# Interface replacements in a minibinder against steroid C26-monooxygenase

The target was steroid C26-monooxygenase from Mycobacteriaceae.

Target sequence: MFRACPTVDVDLPDGTAAVAVARQSDVRTVLSDDRFSRAQFRMRTPSAGSDFGLVNVDPPLHTVRRRLLRGWLTMRSAQQARPRIELVANGLVDDLLEKGPPADIYAQFCHPFPTLVHMDLLGLDVADLPYLAPRLAVAWSSDRYHGDEAANQLREYLASQIARARRAGAAGGLIAALARQDPASGLTDPEIVALSMGLLMAGAETTGSHLALSLVEILERPGLADELRHNPGAIPSAVEELLRWVWFDGRAGGPGKPHVATADVELHDRLISKGQVVIPLVDVANRDPDVFADPDDFCPHRYPNPHLGFGHGRHQCIGMAFARVELQVALQVVLSRLDGMALVPGARINWRTGIFTRGVSDLPVTWRRGGQ

Starting binder sequence: MKTKEEARKEIERLYEEFEKKFGSGSSESSSERRRAFIAYALILIQYKFPEFPGLEFLEIVKELLS

All structures and binding outcomes here are computed predictions, untested by experiment.

## The binder's second helix and its flanks

Round 1 made the binder replacements Arg33→Ile and Leu42→Tyr in the second helix, where Arg33 had grazed target Phe2 and Leu42 had rested on target Trp247. Predicted binding was essentially unchanged, and the starting design remained the incumbent, or best design so far. Ile33 made no lasting contact, while Tyr42 stayed against target Trp247, suggesting that either an aliphatic or an aromatic group could cover this ring.

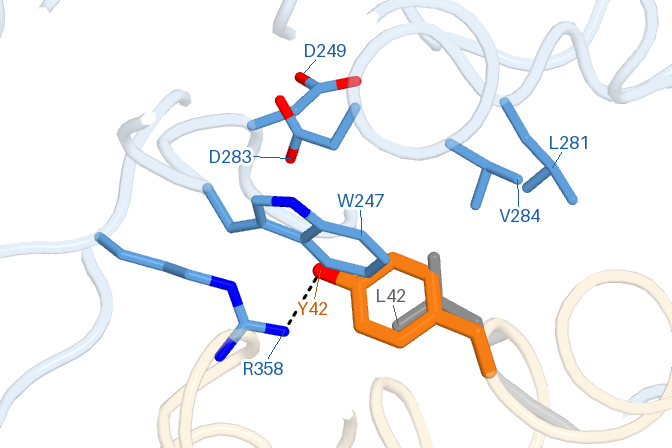
Binder Leu42→Tyr near target Trp247 and Val284, with the old side chain gray, the new one orange and target residues blue. The close-ups each come from a single predicted structure, whose polar contacts are dashed; a bond that most other predictions lack is treated as absent in the text.

Round 2 combined Ala39→Gly and Tyr40→Trp. Ala39 had lightly touched a nonpolar patch including target Pro6, Val8 and Leu281, and Tyr40 had leaned on target Val8. The pair was predicted to be strongly deleterious and was discarded. No reliable binding arrangement emerged. Glycine may have loosened the helix, or tryptophan may have fitted poorly.

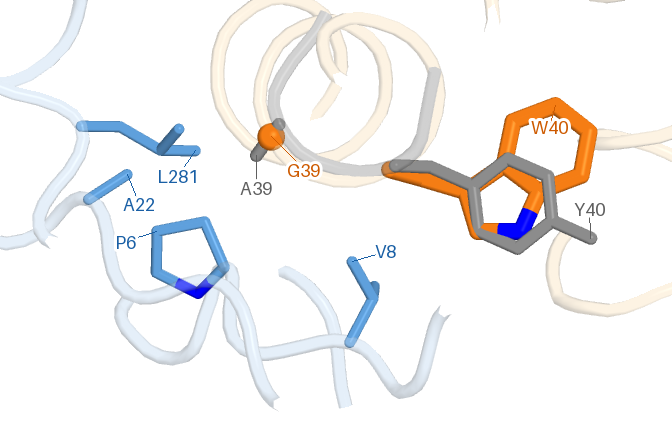
Binder Ala39→Gly and Tyr40→Trp beside target Pro6, Val8, Ala22 and Leu281.

Round 3 introduced Phe22→Tyr, Pro50→Leu and Leu55→Trp. Phe22, in the first helix, had contacted target Phe2, and Leu55, in the third, target Trp247. The loop residue Pro50 had lain against target Arg251, its backbone hydrogen-bonded to target Thr353. Predicted binding was reduced, so the incumbent stood. The binder could not be placed with certainty, leaving added bulk at position 55 and a less rigid loop as possible causes.

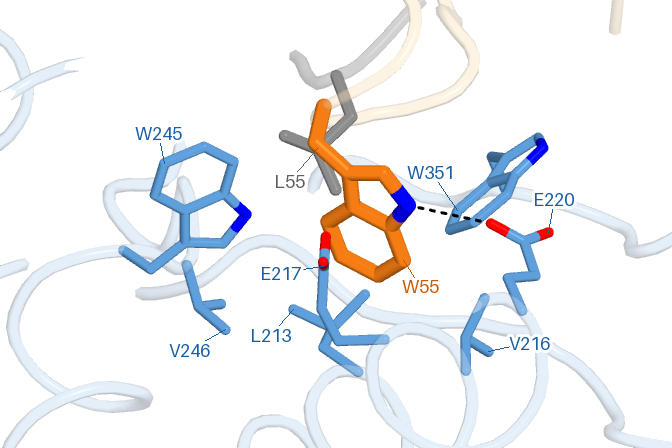
Binder Leu55→Trp among target Glu217, Glu220, Trp245 and Trp351.

Round 4 paired Tyr40→Leu with Gln46→Phe. Tyr40 had contacted target Val8, whereas Gln46 had skimmed target Asp249, Arg251, Ala252 and Arg358. These replacements were expected to hurt severely and were dropped. The model gave no dependable contacts, although a phenyl ring may have been ill suited to the largely charged surroundings of position 46.

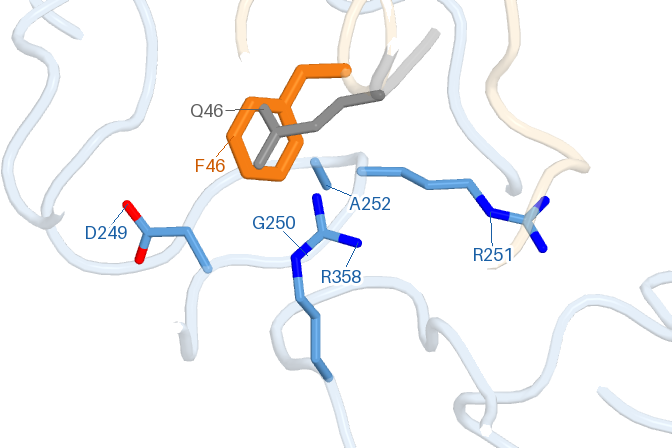
Binder Gln46→Phe near target Asp249, Arg251 and Arg358.

## Around target Phe2, Pro289 and Asp296

Round 5 tested Arg35→Ile and Pro53→Leu. Arg35 had rested on target Pro289 and formed a salt bridge with target Asp296, while Pro53 had sat against target Trp351. The combination was predicted to destabilize the complex greatly and was rejected. Its binding geometry was unresolved. Isoleucine may have given up the salt bridge without adding enough packing, and the loop may have needed the restraint of proline.

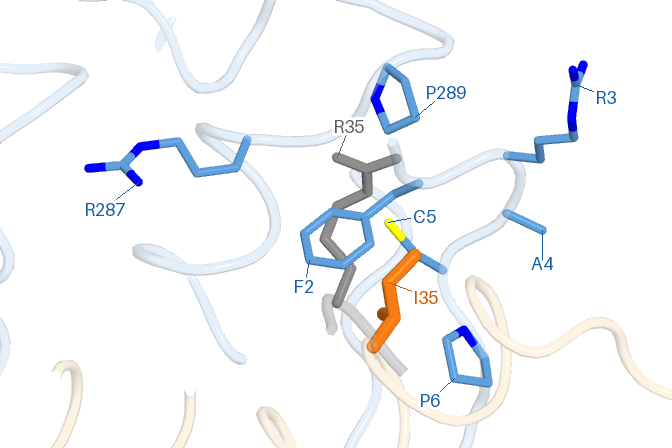
Binder Arg35→Ile with target Phe2, Pro6, Arg287 and Pro289.

In round 6, Ser31→Leu and Leu58→Gln altered a serine hydrogen-bonded to target Asp296 and a leucine lying on target Trp247. The effect was predicted to be neutral, and the incumbent was retained. Leu31 only brushed target Asp296, but Gln58 both contacted and hydrogen-bonded to target Trp247. The polar interaction gained may have offset the one lost.

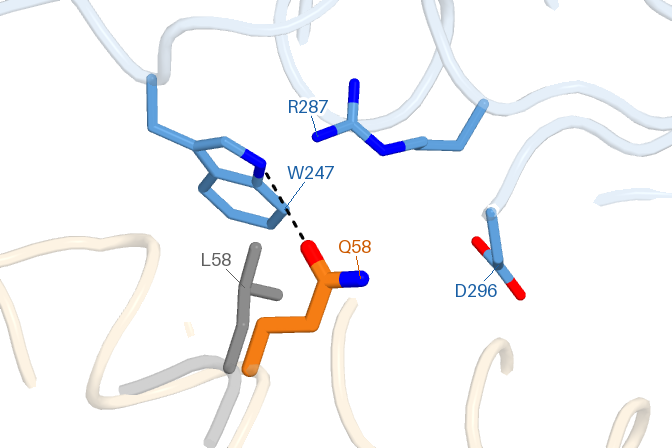
Binder Leu58→Gln near target Trp247, Arg287 and Asp296.

Round 7 enlarged residues that had both touched target Phe2, through Phe22→Trp and Ala36→Tyr. This was predicted to be deleterious, and neither was kept. No trustworthy placement was obtained, so crowding of the target's N-terminal segment by the larger rings was only a tentative explanation.

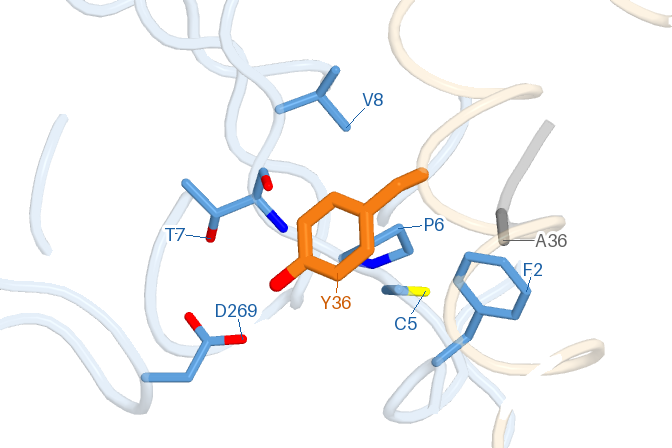
Binder Ala36→Tyr, overlaid on the earlier design's pose, near target Phe2, Cys5, Pro6 and Val8.

Round 8 made Arg35→Phe and Leu55→Ser. Arg35 had engaged target Pro289 and Asp296, and Leu55 had contacted target Trp247. Predicted binding was improved, and this variant became the incumbent. The binder shifted, and Phe35, with no salt bridge, settled among target Pro6, Ala22, Val284, Arg287, Asp288 and Pro289. Binder Ile38 also reached target Val284, while Ser55 merely grazed target Glu217 and Trp351. A broad, flat ring plausibly filled the site at position 35 better than arginine or isoleucine, although the serine's contribution could not be separated.

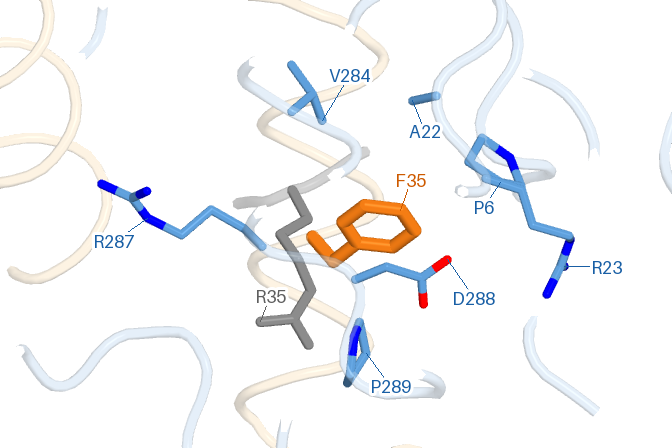
Binder Arg35→Phe among target Pro6, Ala22, Val284, Arg287 and Pro289.

## The target's Val8–Val10 strand and Arg251 loop

Round 9 introduced Lys4→Phe and Ile43→Val. Lys4 had lacked a persistent partner, whereas Ile43 had pressed against target Val10 and Leu281. The pair was expected neither to help nor to hurt and was not adopted. Phe4 made glancing contact with target Arg348 and Trp351, and Val43 held target Val10 but lost Leu281. The smaller hydrophobic side chain apparently preserved enough of the packing.

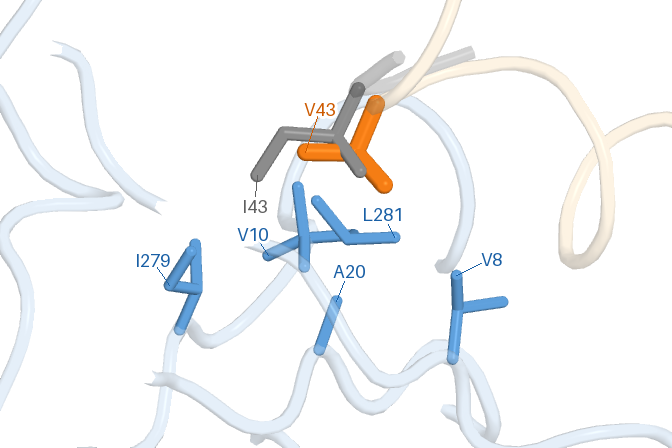
Binder Ile43→Val facing target Val10, Ile279 and Leu281.

Round 10 combined Ile43→Lys, at the same hydrophobic patch, with Pro53→Phe, where proline had met target Trp351. The replacements were predicted to destabilize the complex and were set aside. Lys43 still lay along target Val10 and Leu281, and Phe53 moved onto target Trp247 and Arg358, while binder Pro50 lost its packing and Glu51 its salt bridge with target Arg251. A charge on a nonpolar surface, a disturbed loop, or both could have been responsible.

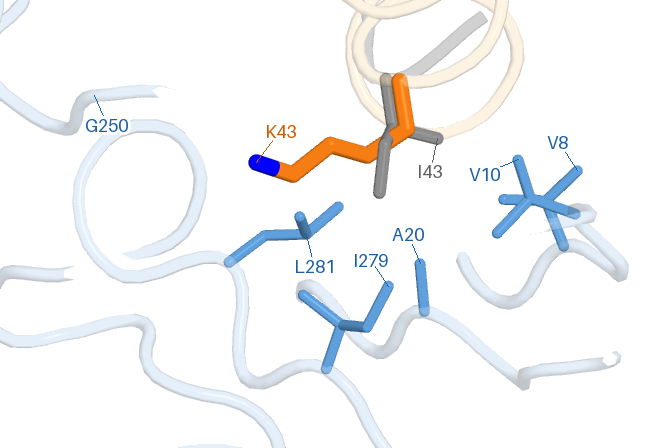
Binder Ile43→Lys facing target Val8, Val10, Ile279 and Leu281.

Round 11 tested Glu32→Asp and Tyr40→His. Glu32 had sat near the similarly negative target Asp290, and Tyr40 had only skimmed target Val8 in this incumbent. Predicted binding was sharply reduced, and the incumbent stayed. The variant had no well-defined position on the target, and the earlier contacts did not explain so large a loss.

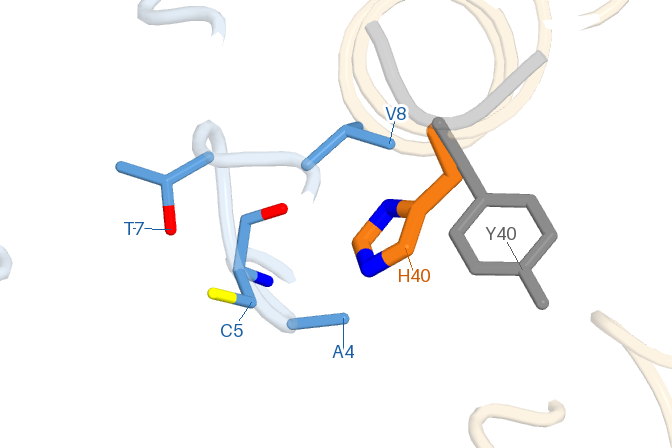
Binder Tyr40→His beside target Ala4, Cys5, Thr7 and Val8.

Round 12 made Glu51→Asp and Glu59→Lys. Glu51 had formed a salt bridge from the loop to target Arg251, while Glu59, in the third helix, had no regular partner. The pair was predicted to be beneficial and was carried forward. Asp51 lightly touched target Arg251 and Thr353, Lys59 just reached target Glu220, and binder Ala36 gained contact with target Ala4. These modest contacts did not settle the cause, but reversing a negative charge near target Glu220 may have improved the electrostatic match.

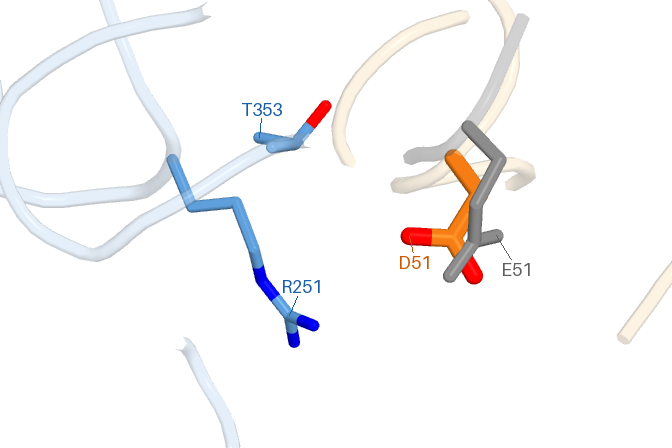
Binder Glu51→Asp near target Arg251 and Thr353.

## The surface around target Trp247 and Val284

Round 13 paired the reversion Phe35→Arg with Leu44→Phe. Phe35 had occupied the site lined by target Ala22, Val284 and Pro289, and Leu44 had rested on target Val10. The change was predicted to be highly deleterious and was rejected. The binder shifted, and Arg35 regained its salt bridge to target Asp296 but no longer packed against target Pro6, Ala22, Val284 or Asp288. Phe44 only grazed target Asp11 and Pro13. Together with round 8, this suggested that aromatic packing at position 35 outweighed the salt bridge, though neither round isolated it.

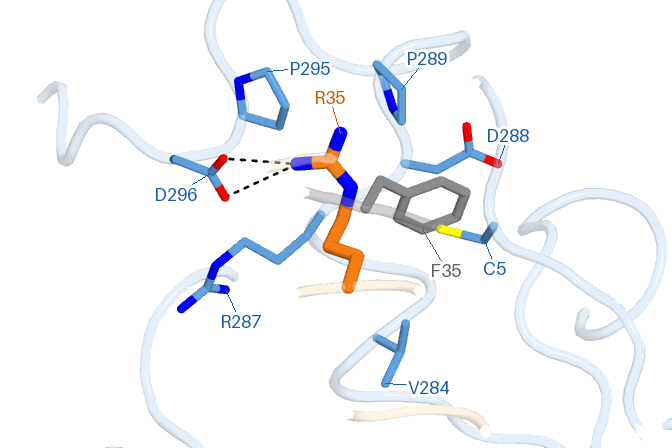
Binder Phe35→Arg with target Val284, Arg287, Pro289 and Asp296.

Round 14 introduced Phe22→Tyr and Ile38→Arg, at residues that had contacted target Phe2 and Val284, respectively. These were predicted to stabilize the complex, giving a new incumbent. Tyr22 lay against target Pro6. Arg38 kept the contact with target Val284, reached target Trp247 and formed a salt bridge with target Asp296, despite the nearby positive charge of target Arg287. Arginine's long aliphatic stem and charged tip probably suited this boundary between nonpolar and acidic surface, although Tyr22 may have shared in the gain.

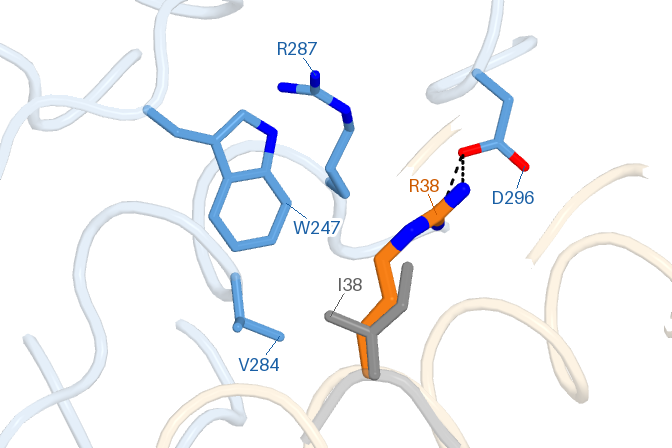
Binder Ile38→Arg among target Trp247, Val284, Arg287 and Asp296.

Round 15 combined Tyr40→Glu, Leu44→Pro and Leu58→Thr. Tyr40 had by then rested on target Pro6, Leu44 on target Val8 and Val10, and Leu58 on target Trp247 and Arg287. The set was expected to help, and all three entered the incumbent. Glu40 contacted target Val8, and Pro44 had no stable partner. Thr58 sat against target Trp245 and hydrogen-bonded to target Trp247 and Arg287, while binder Glu32 gained a salt bridge to target Arg23. The added polar interactions may have outweighed the lost leucine packing and the usual cost of proline in a helix.

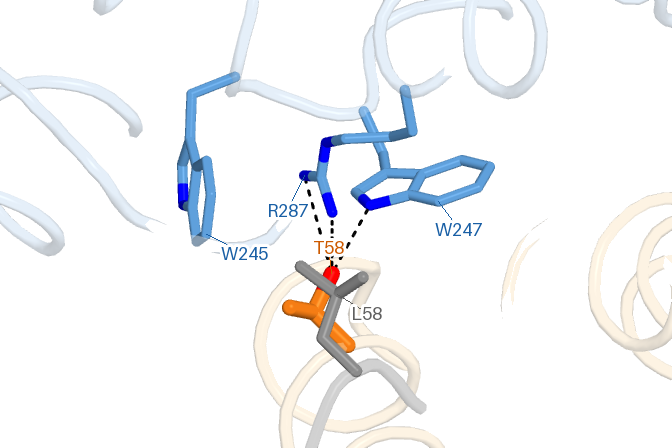
Binder Leu58→Thr beside target Trp245, Trp247 and Arg287.

Round 16 tested Glu28→Leu and Thr58→Leu. The loop residue Glu28 had lain against target Arg3 and hydrogen-bonded to the backbone of target Arg3 and Ala4, and Thr58 had hydrogen-bonded to target Trp247 and Arg287. Predicted binding was reduced, and the incumbent was kept. Leu28 contacted target Ala4 and Leu58 contacted target Trp247 and Arg287, but the hydrogen bonds disappeared, as did the salt bridge from binder Glu32 to target Arg23. Nonpolar contact apparently did not compensate at one or both positions.

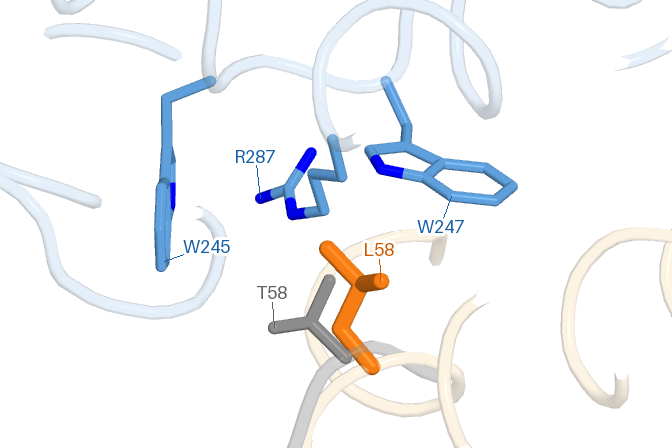
Binder Thr58→Leu beside target Trp245, Trp247 and Arg287.

## The interface as a whole

The best design came from round 15 and carried Phe22→Tyr, Arg35→Phe, Ile38→Arg, Tyr40→Glu, Leu44→Pro, Glu51→Asp, Leu55→Ser, Leu58→Thr and Glu59→Lys. Its predicted binding was greatly improved over the start, and its interface was modelled with confidence.

Final binder sequence: MKTKEEARKEIERLYEEFEKKYGSGSSESSSERRFAFRAEALIPIQYKFPDFPGSEFTKIVKELLS

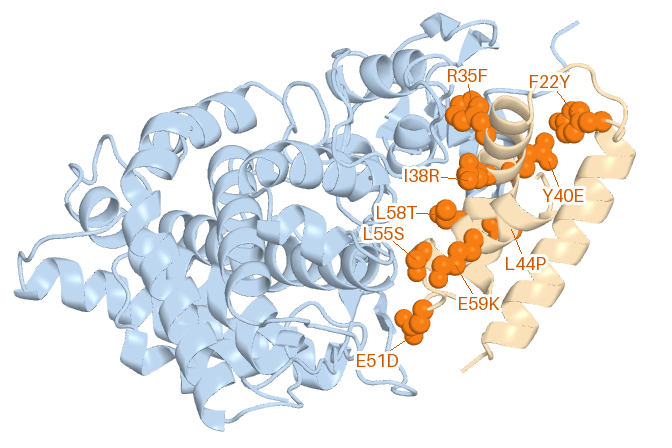
The final complex, with the target pale blue, the binder pale orange and side chains that differ from the start shown as orange spheres.

Because replacements were always made together, preferences at single positions remained inferences. The predictions favored a binder whose second helix carried the central packing: an aromatic ring at position 35 against target Ala22, Val284 and Pro289, leucine or tyrosine at 42 on target Trp247, and a branched hydrophobic residue at 43 on target Val10. Around these, they favored arginine at 38 to reach target Asp296, a small hydrogen-bonding residue at 58 beside target Trp247 and Arg287, and a hydrogen-bond acceptor at 28 for the target's N-terminal backbone. Complementary charges completed the final model, with binder Glu32, Asp51 and Lys59 paired to target Arg23, Arg251 and Glu220, respectively.

The predictions disfavored variants that removed the binder's loop prolines at 50 or 53, put glycine at 39 or lysine at 43, or added large rings at 36, 44, 46 or 55. At position 40, tryptophan, leucine and histidine all accompanied large predicted losses, whereas glutamate accompanied a gain. Overall, they favored a close-fitting hydrophobic center bordered by matched charges and hydrogen bonds.